Designing an antibody Fv against an acyl carrier protein

The target, an acyl carrier protein from Methylobacterium indicum: MSKTSSPDASTSGPAGPERAYIEGGVAAAIRKVKPSLAATDFERGTRFDDLEISSLELITIVFEIEDFFDIRIVDRNLDDLHSYGHACDVVGRLLAAGSASGAGPAA

The starting Fv: VH: EVQLQESGPSLVKPSQTLSLTCSVTGDSLRRRYWSWIRKFPGNKLEYMGYIQGEGITNYHPSLKSRISITRDTSKNQYYLQLNSVTTEDTATYYCARGNLAYWGQGTSVTVSS VL: DIVLTQSPATLSVTPGDSVSLSCRASQSIIIPLHWYQQKSHESPRLLIKYASNLMSGIPSRFSGSGSGTDFTLSINSVETEDFGMYFCQQRASDIDTFGGGTKLEIK

Co-folded model of the target and the binder:
């Protein structure tokens, strides 16, 4: 049976609407570069290696992400982007506009 | 629609600091990267640098020691400071949104004694 | 750093001619190369991104090709509105670079 209410264990990522925007944009970039993944659902832990994304495809995906969000991912080394969730986290950091609570674990 | 507009002095003396402002309407500075580009006499373009995120910047290596790009998100403006200018810094200065599809009109700056 | 060398520096043509403008990279590149047009007293306009993708609203007489180190902007049947400067631009991992430009002028 469907679960109507699962506890959300993770609160470390971007807040709800911004998270959905980031997740949708990253997924769209991946599917644009590799259309065979059009029906694939991505989870935070989904690794690019497991999707059979080549190094050239990954570089192209990075450029599509930058174009979609209009950001610069200054360190485009393939070793920096291992999973869908990591890509979303990178985008989230670059889109986070210096919120007062983002300065560190000041508590 | 996104619009960018440069403003600042048209004449700066050698050894002074060039300070320019880019005013942005139709978009928020919080979510993109924002660039400064200049065009020298003779029609050569130079990408000077950009600002994004929480103030993350990146600069052309030849300018790194004397350039600063900053922003004020409450005014929706970002700024260029170029220290210790020489006549070689005479150029038209453009601000532009990240993917460079949107440019300001440009502002001409002459460095002369 | 990657240097982009455009040639010729000036190209004098009659309306109706077809032309090719060259952009050569100092190293083989697999990252985006873009083409811009700048008419007198105007800001640059993005014509082509990713070497060959024509931007919306740009006439089909413009096309781009090339890979590796050699890139070409072609204009089939130049019109009077096409005269001006043309720049190639490459998004590097650290900072963008522009070519030196080609001036397209009436003969």
């Amino acid at each position: 049976m469907s679960k109507t209410s699962s506890p959300d264990a993770s609160t470390s990522g971007p807040a709800g609407p911004e998270r959905a925007y980031i997740e949708g944009g990253v997924a769209a970039a991946i599917r644009k570069v590799k259309p065979s993944l059009a029906a694939t659902d991505f989870e935070r832990g989904t690794r690019f290696d497991d999707l059979e994304i080549s190094s050239l495809e990954l570089i192209t995906i990075v450029f599509e992400i930058e174009d979609f969000f209009d950001i610069r991912i200054v360190d485009r080394n393939l070793d920096d982007l291992h999973s869908y969730g990591h890509a979303c986290d990178v985008v989230g950091r670059l889109l986070a506009a210096g919120s007062a609570s983002g300065a560190g674990p000041a508590a | 629609e996104v619009q960018l507009q440069e403003s600042g002095p048209s004449l700066v003396k050698p050894s002074q600091t060039l300070s320019l402002t880019c005013s942005v309407t139709g978009d928020s500075l919080r979510r993109r990267y924002w660039s400064w580009i200049r065009k020298f006499p003779g029609n050569k373009l130079e990408y000077m640098g950009y600002i994004q995120g929480e103030g993350i910047t990146n600069y052309h290596p030849s300018l790194k020691s004397r350039i600063s790009i900053t922003r004020d998100t409450s005014k929706n403006q970002y700024y260029l400071q170029l220290n210790s200018v020489t006549t070689e810094d005479t150029a038209t200065y453009y601000c532009a949104r990240g993917n460079l599809a949107y440019w300001g009109q440009g502002t001409s700056v002459t460095v002369s004694s | 750093d990657i240097v982009l060398t455009q040639s010729p520096a000036t190209l004098s043509v009659t309306p109706g001619d077809s032309v090719s403008l060259s952009c050569r990279a100092s190293q083989s590149i697999i990252i985006p190369l873009h083409w811009y047009q700048q008419k007198s007293h105007e800001s640059p306009r993005l014509l082509i991104k990713y070497a060959s993708n024509l931007m919306s609203g740009i006439p089909s007489r413009f096309s781009g090709s090339g890979s590796g180190t050699d890139f070409t902007l072609s204009i089939n049947s130049v019109e009077t509105e096409d005269f001006g400067m043309y720049f190639c631009q490459q998004r590097a991992s650290d900072i963008d670079t522009f070519g030196g430009g080609t001036k397209l002028e009436i003969k």

The Fv initially sits over the target loop containing Asp70, Ile71 and Arg72, and reaches helical residues on either side, including Phe63 and Leu94. Binder residues are marked HC (heavy chain) or LC (light chain), unmarked residues belong to the target, and numbering is sequential along each chain. All structures and binding changes here are computed, and none has been checked by experiment. Each design is compared with the parent sequence, meaning the best one so far.

1. What happens to affinity when HC R30K replaces an arginine resting against Ala97? Predicted affinity holds steady, and the parent sequence stays. The lysine finds no lasting partner and the HC Arg31 salt bridge to Glu18 disappears, suggesting that these contacts contribute little.

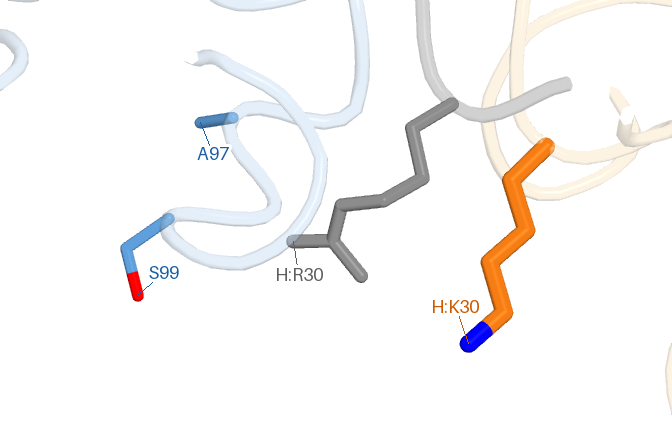
HC R30K beside Ala97 and Ser99, with the old side chain gray, the new one orange and target residues blue. In every panel, a dashed line is a polar contact in that particular model; the description keeps to bonds found in a majority of the models.

2. True or false: HC Q52M, replacing a glutamine that hydrogen-bonds to the Arg72 backbone and lies against Arg72 and Leu94, changes binding very little? False; modelled binding deteriorates, and the substitution is dropped. No reliable pose emerges. A methionine side chain cannot donate that hydrogen bond, which may explain the loss.

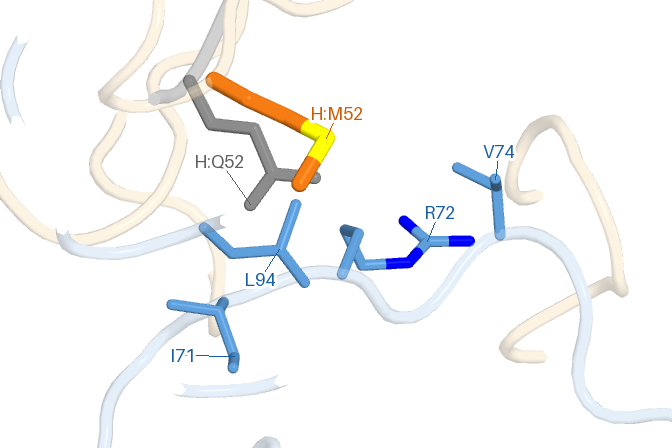
HC Q52M laid onto the parent's pose, with Ile71, Arg72, Val74 and Leu94.

3. Does HC R32Y, replacing an arginine that touches Asp70 and forms a salt bridge with it, strengthen the binder's hold? No, predicted binding stays roughly where it was, and the arginine remains. Tyrosine still leans on Asp70, so packing may be enough here without the charge pair.

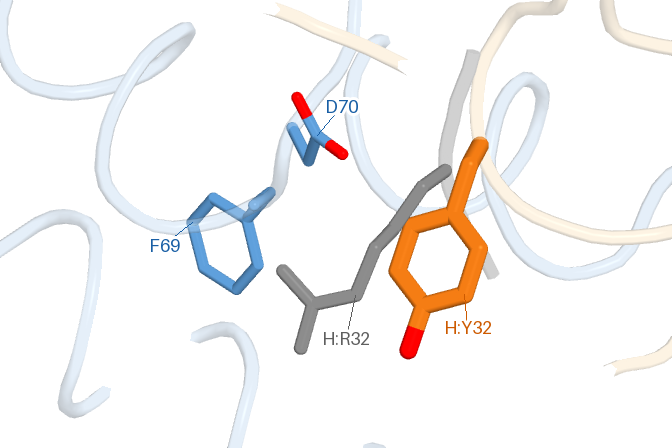
HC R32Y next to Phe69 and Asp70.

4. Is the target predicted to be bound less tightly after LC R91D, which removes an arginine paired with Glu66 and pressed against the similarly charged Arg72? Yes, the modelled hold is looser, so the design is set aside. Its pose is uncertain, but an aspartate plausibly suffers from being near the acidic Glu66.

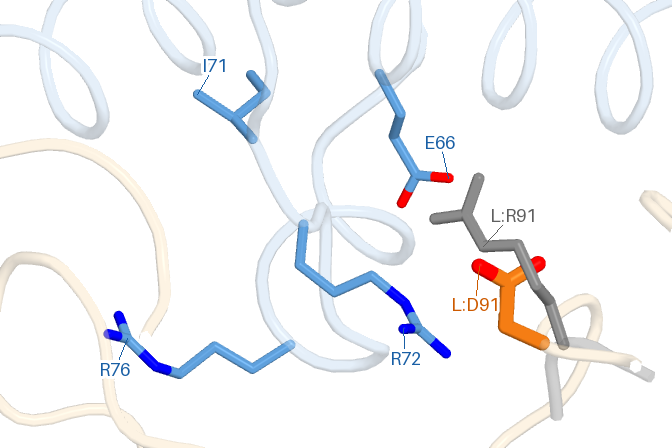
LC R91D among Glu66, Ile71, Arg72 and Arg76.

5. Which direction does affinity move with LC S93R, at a CDR-L3 serine with no stable target contact? Upward, by computation, and this becomes the parent sequence. The arginine reaches Phe63, forms a salt bridge with Glu66 and hydrogen-bonds to the Ile73 backbone. Its length and charge seem to suit this acidic patch, outweighing the lost bridge between HC Arg31 and Glu18.

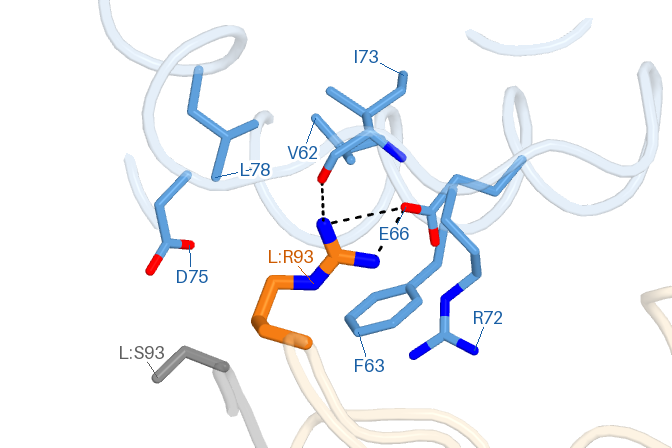
LC S93R with Phe63, Glu66, Ile73 and their neighbours.

6. Can HC Y33R out-bind the parent sequence, whose tyrosine lies across Asp70, Ile71 and Arg72 and shares a backbone hydrogen bond with Asp70? No, it is predicted to fall far short and is discarded. No dependable pose is found. The substitution probably sacrifices a broad aromatic surface while bringing positive charge close to Arg72.

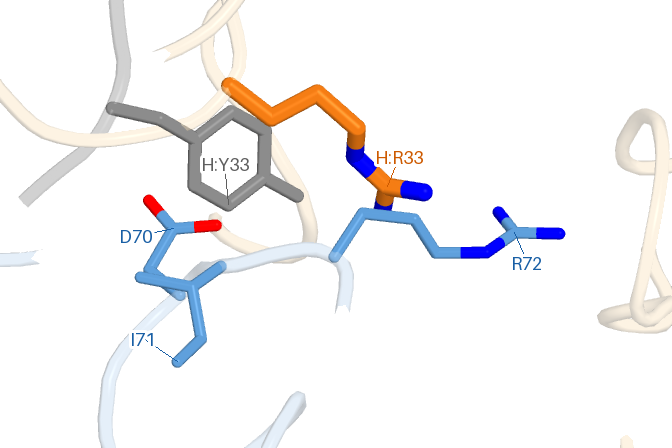
HC Y33R at Asp70, Ile71 and Arg72.

7. What happens to affinity when HC E54N and LC D96G replace a glutamate grazing Gly98 and an aspartate salt-bridged to Arg72? Predicted affinity falls, and neither is kept. In a shifted pose, HC Asn54 meets Ala97, LC Gly96 has no steady partner, and packing is lost between HC Asn99 and Asp70 and between LC Arg91 and Arg72. The missing salt bridge is a likely cause, though the two substitutions are not tested separately.

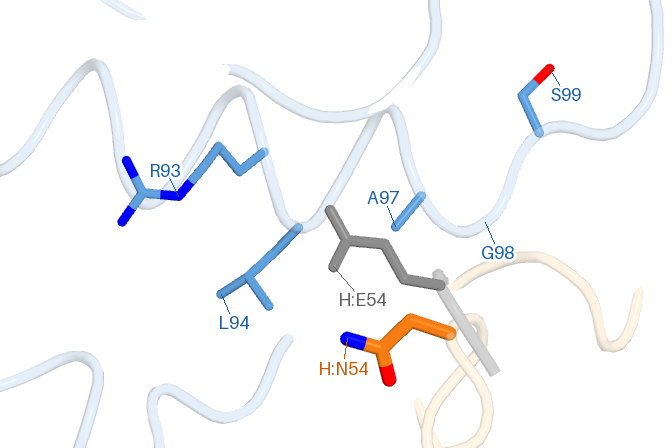
HC E54N near Leu94, Ala97 and Gly98.

8. True or false: HC G98M, at a CDR-H3 glycine that just brushes Asp70, makes little difference to binding? False; computed binding deteriorates sharply, so the glycine stays. The variant cannot be placed with confidence. There may simply be no room for a large side chain so close to the target loop.

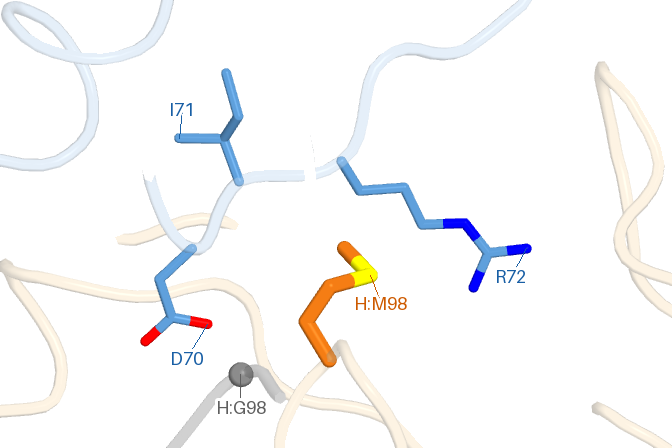
HC G98M beside Asp70, Ile71 and Arg72.

9. Do HC R31Y and LC R93S strengthen the hold, given that the first arginine skims Leu95 and the second engages Phe63, Glu66 and Ile73? No, modelled binding is about the same, and the parent sequence stands. The pose moves: HC Tyr31 hydrogen-bonds to the Ala103 backbone and rests on Gly104 and Pro105, LC Ser93 bonds to Asp75, and LC Tyr50 bonds to the Phe63 backbone. These gains may offset the loss of LC Arg93.

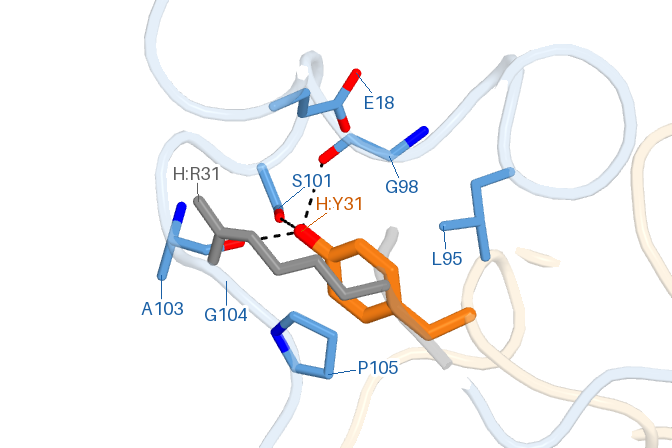
HC R31Y with Leu95, Ala103, Gly104 and Pro105.

10. Is the target expected to be bound less tightly after LC P32A and LC D94N, where the proline touches Phe63 and the aspartate makes a backbone hydrogen bond to Arg72 while sitting near Asp75? No, predicted binding is tighter, and both carry forward. As the pose adjusts, LC Ala32 stays on Phe63 and LC Asn94 only grazes Arg72 and Asp75. LC Ile30 gains Ile59 and Phe63, LC Lys49 settles against Asp67, and LC Arg91 loses Phe63, Glu66 and its close charge encounter with Arg72. Reduced repulsion and a repositioned CDR-L1 could both contribute.

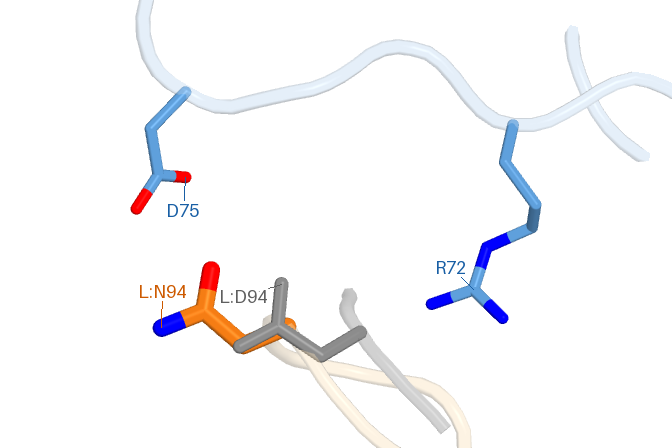
LC D94N next to Arg72 and Asp75.

11. Which way does affinity move with HC Y33R in this new parent sequence, where the tyrosine still covers Asp70, Ile71 and Arg72? Steeply downward in the model, and the tyrosine is retained. Again there is no trustworthy pose, suggesting that the light-chain changes leave arginine just as poorly suited to this loop.

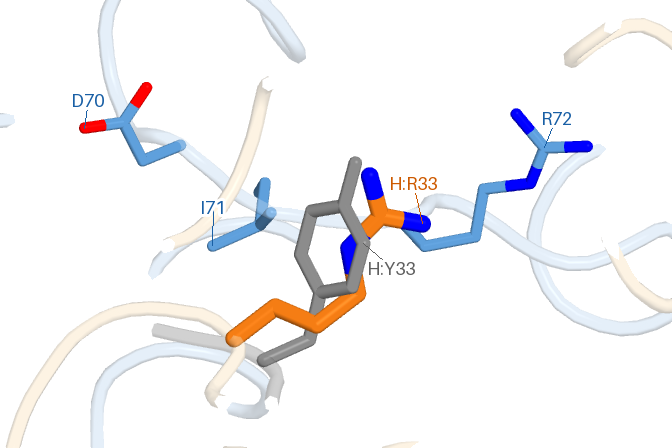
HC Y33R alongside Asp70, Ile71 and Arg72.

12. Can HC E54T out-bind the parent sequence, whose glutamate makes only glancing contact with Ala97 and Gly98? No, its computed binding falls short, and it is left behind. Threonine actually fits against Leu94 and Ala97, so the contacts do not explain the decline.

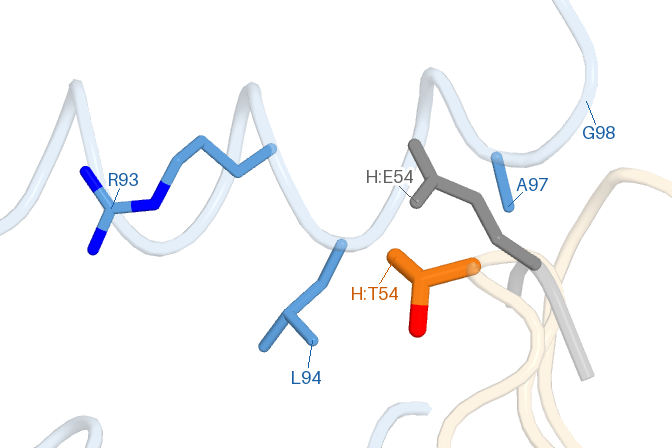
HC E54T near Arg93, Leu94, Ala97 and Gly98.

13. What happens to affinity when LC A92F enlarges an alanine that scarcely reaches Phe63? Predicted affinity rises, and the substitution joins the parent sequence. The phenylalanine lies against Phe63 and its backbone hydrogen-bonds to Arg72, while LC Ile31 gains contact with Phe63 and LC Arg93 pairs with Asp75. Fuller burial of the target's aromatic ring is a likely reason.

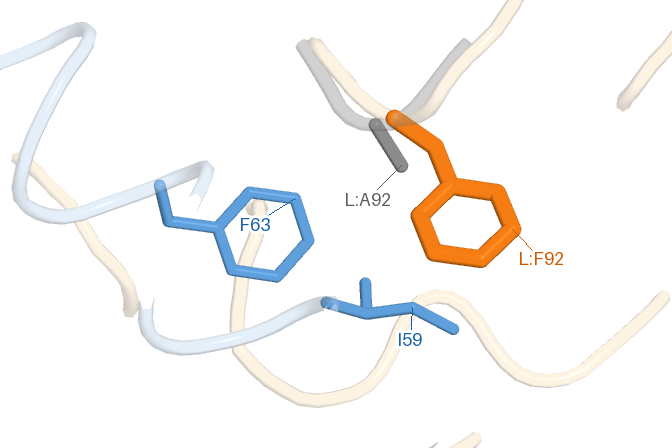
LC A92F beside Ile59 and Phe63.

14. True or false: HC Y33N, replacing the tyrosine that spans Asp70, Ile71 and Arg72 and bonds to the Asp70 backbone, changes binding very little? False; binding is expected to deteriorate, and the design is dropped. Asparagine keeps the backbone bond and touches Ile71 and Arg72, but its packing with Asp70 is gone, as is the HC Arg32 salt bridge. New contacts from HC Arg30, HC Arg31 and HC Gly53 apparently cannot make up for the ring.

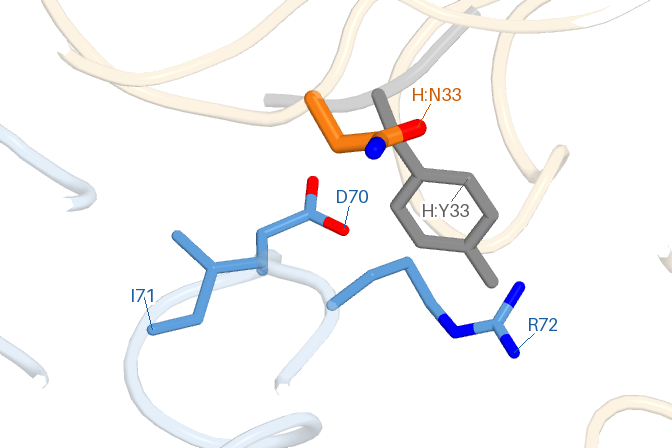
HC Y33N at Asp70, Ile71 and Arg72.

15. Does HC R31K, at an arginine in faint contact with Leu95, strengthen the hold on the target? No, predicted binding stays about level, and the parent sequence is unchanged. Lysine makes no persistent contact, consistent with a position that has little to lose.

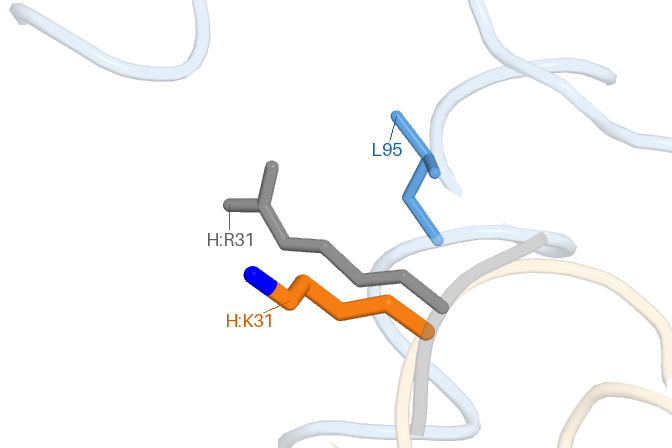
HC R31K near Leu95.

16. Is the target predicted to be bound less tightly after HC G53M, HC E54D and LC I31M? Beforehand, the glycine brushes Leu94 and Ala97, the glutamate touches Ala97 and hydrogen-bonds to the Gly98 backbone, and the isoleucine rests on Phe63. No, computed binding is tighter, and all three are kept. HC Met53 nestles among Ile71, Leu94, Leu95 and Gly98, HC Asp54 meets Leu94, and LC Met31 spans Thr60 and Phe63, although HC Tyr33 loses its backbone bond to Asp70. Added hydrophobic packing probably helps, but no single substitution can take the credit.

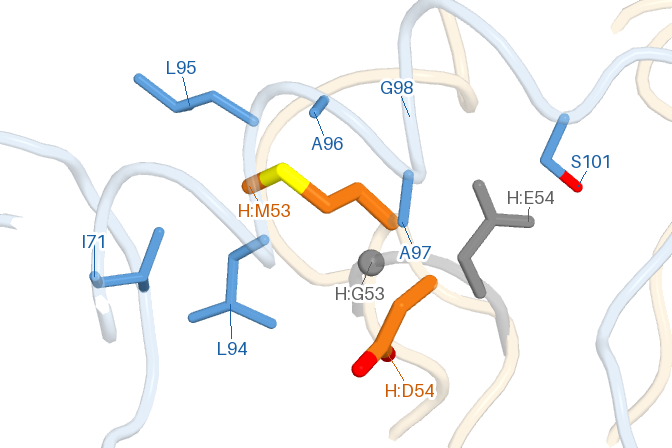
HC G53M and HC E54D with Ile71, Leu94, Leu95 and Gly98.

Design 16 is the best overall, combining HC G53M and E54D with LC I31M, P32A, A92F, S93R and D94N. It is predicted to bind far better than the starting Fv, and its interface is modelled with moderate confidence.

Its sequence: VH: EVQLQESGPSLVKPSQTLSLTCSVTGDSLRRRYWSWIRKFPGNKLEYMGYIQMDGITNYHPSLKSRISITRDTSKNQYYLQLNSVTTEDTATYYCARGNLAYWGQGTSVTVSS VL: DIVLTQSPATLSVTPGDSVSLSCRASQSIIMALHWYQQKSHESPRLLIKYASNLMSGIPSRFSGSGSGTDFTLSINSVETEDFGMYFCQQRFRNIDTFGGGTKLEIK

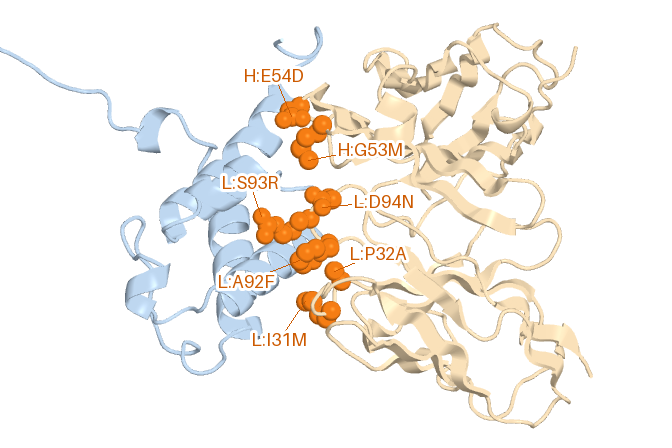
The whole final complex, with the target pale blue, the binder pale orange and side chains that differ from the start as orange spheres.

What, then, does this target want from a binder? At the loop from Asp70 to Arg72, the predictions favor an aromatic ring at HC 33, a hydrogen-bond donor such as glutamine at HC 52, and glycine at HC 98. They also support keeping LC Asp96 opposite Arg72, though its removal is tested only alongside another substitution. Near the acidic Glu66 and Asp75, they favor arginine at LC 91 and LC 93, and possibly a neutral residue at LC 94.

On either side of that loop, the predictions favor hydrophobic cover. Phenylalanine at LC 92 against Phe63 has the most direct support. Methionine at LC 31, alanine at LC 32 and methionine at HC 53, the last reaching Ile71, Leu94 and Leu95, appear only in favorable combinations. HC 30, 31 and 32 tolerate the substitutions tried without a net gain.

The changes to avoid, on these predictions, are arginine or asparagine at HC 33, methionine at HC 52 or HC 98, and charge reversal at LC 91. Threonine at HC 54 is also disfavored, and an acidic residue looks safer there, although no contact shows why.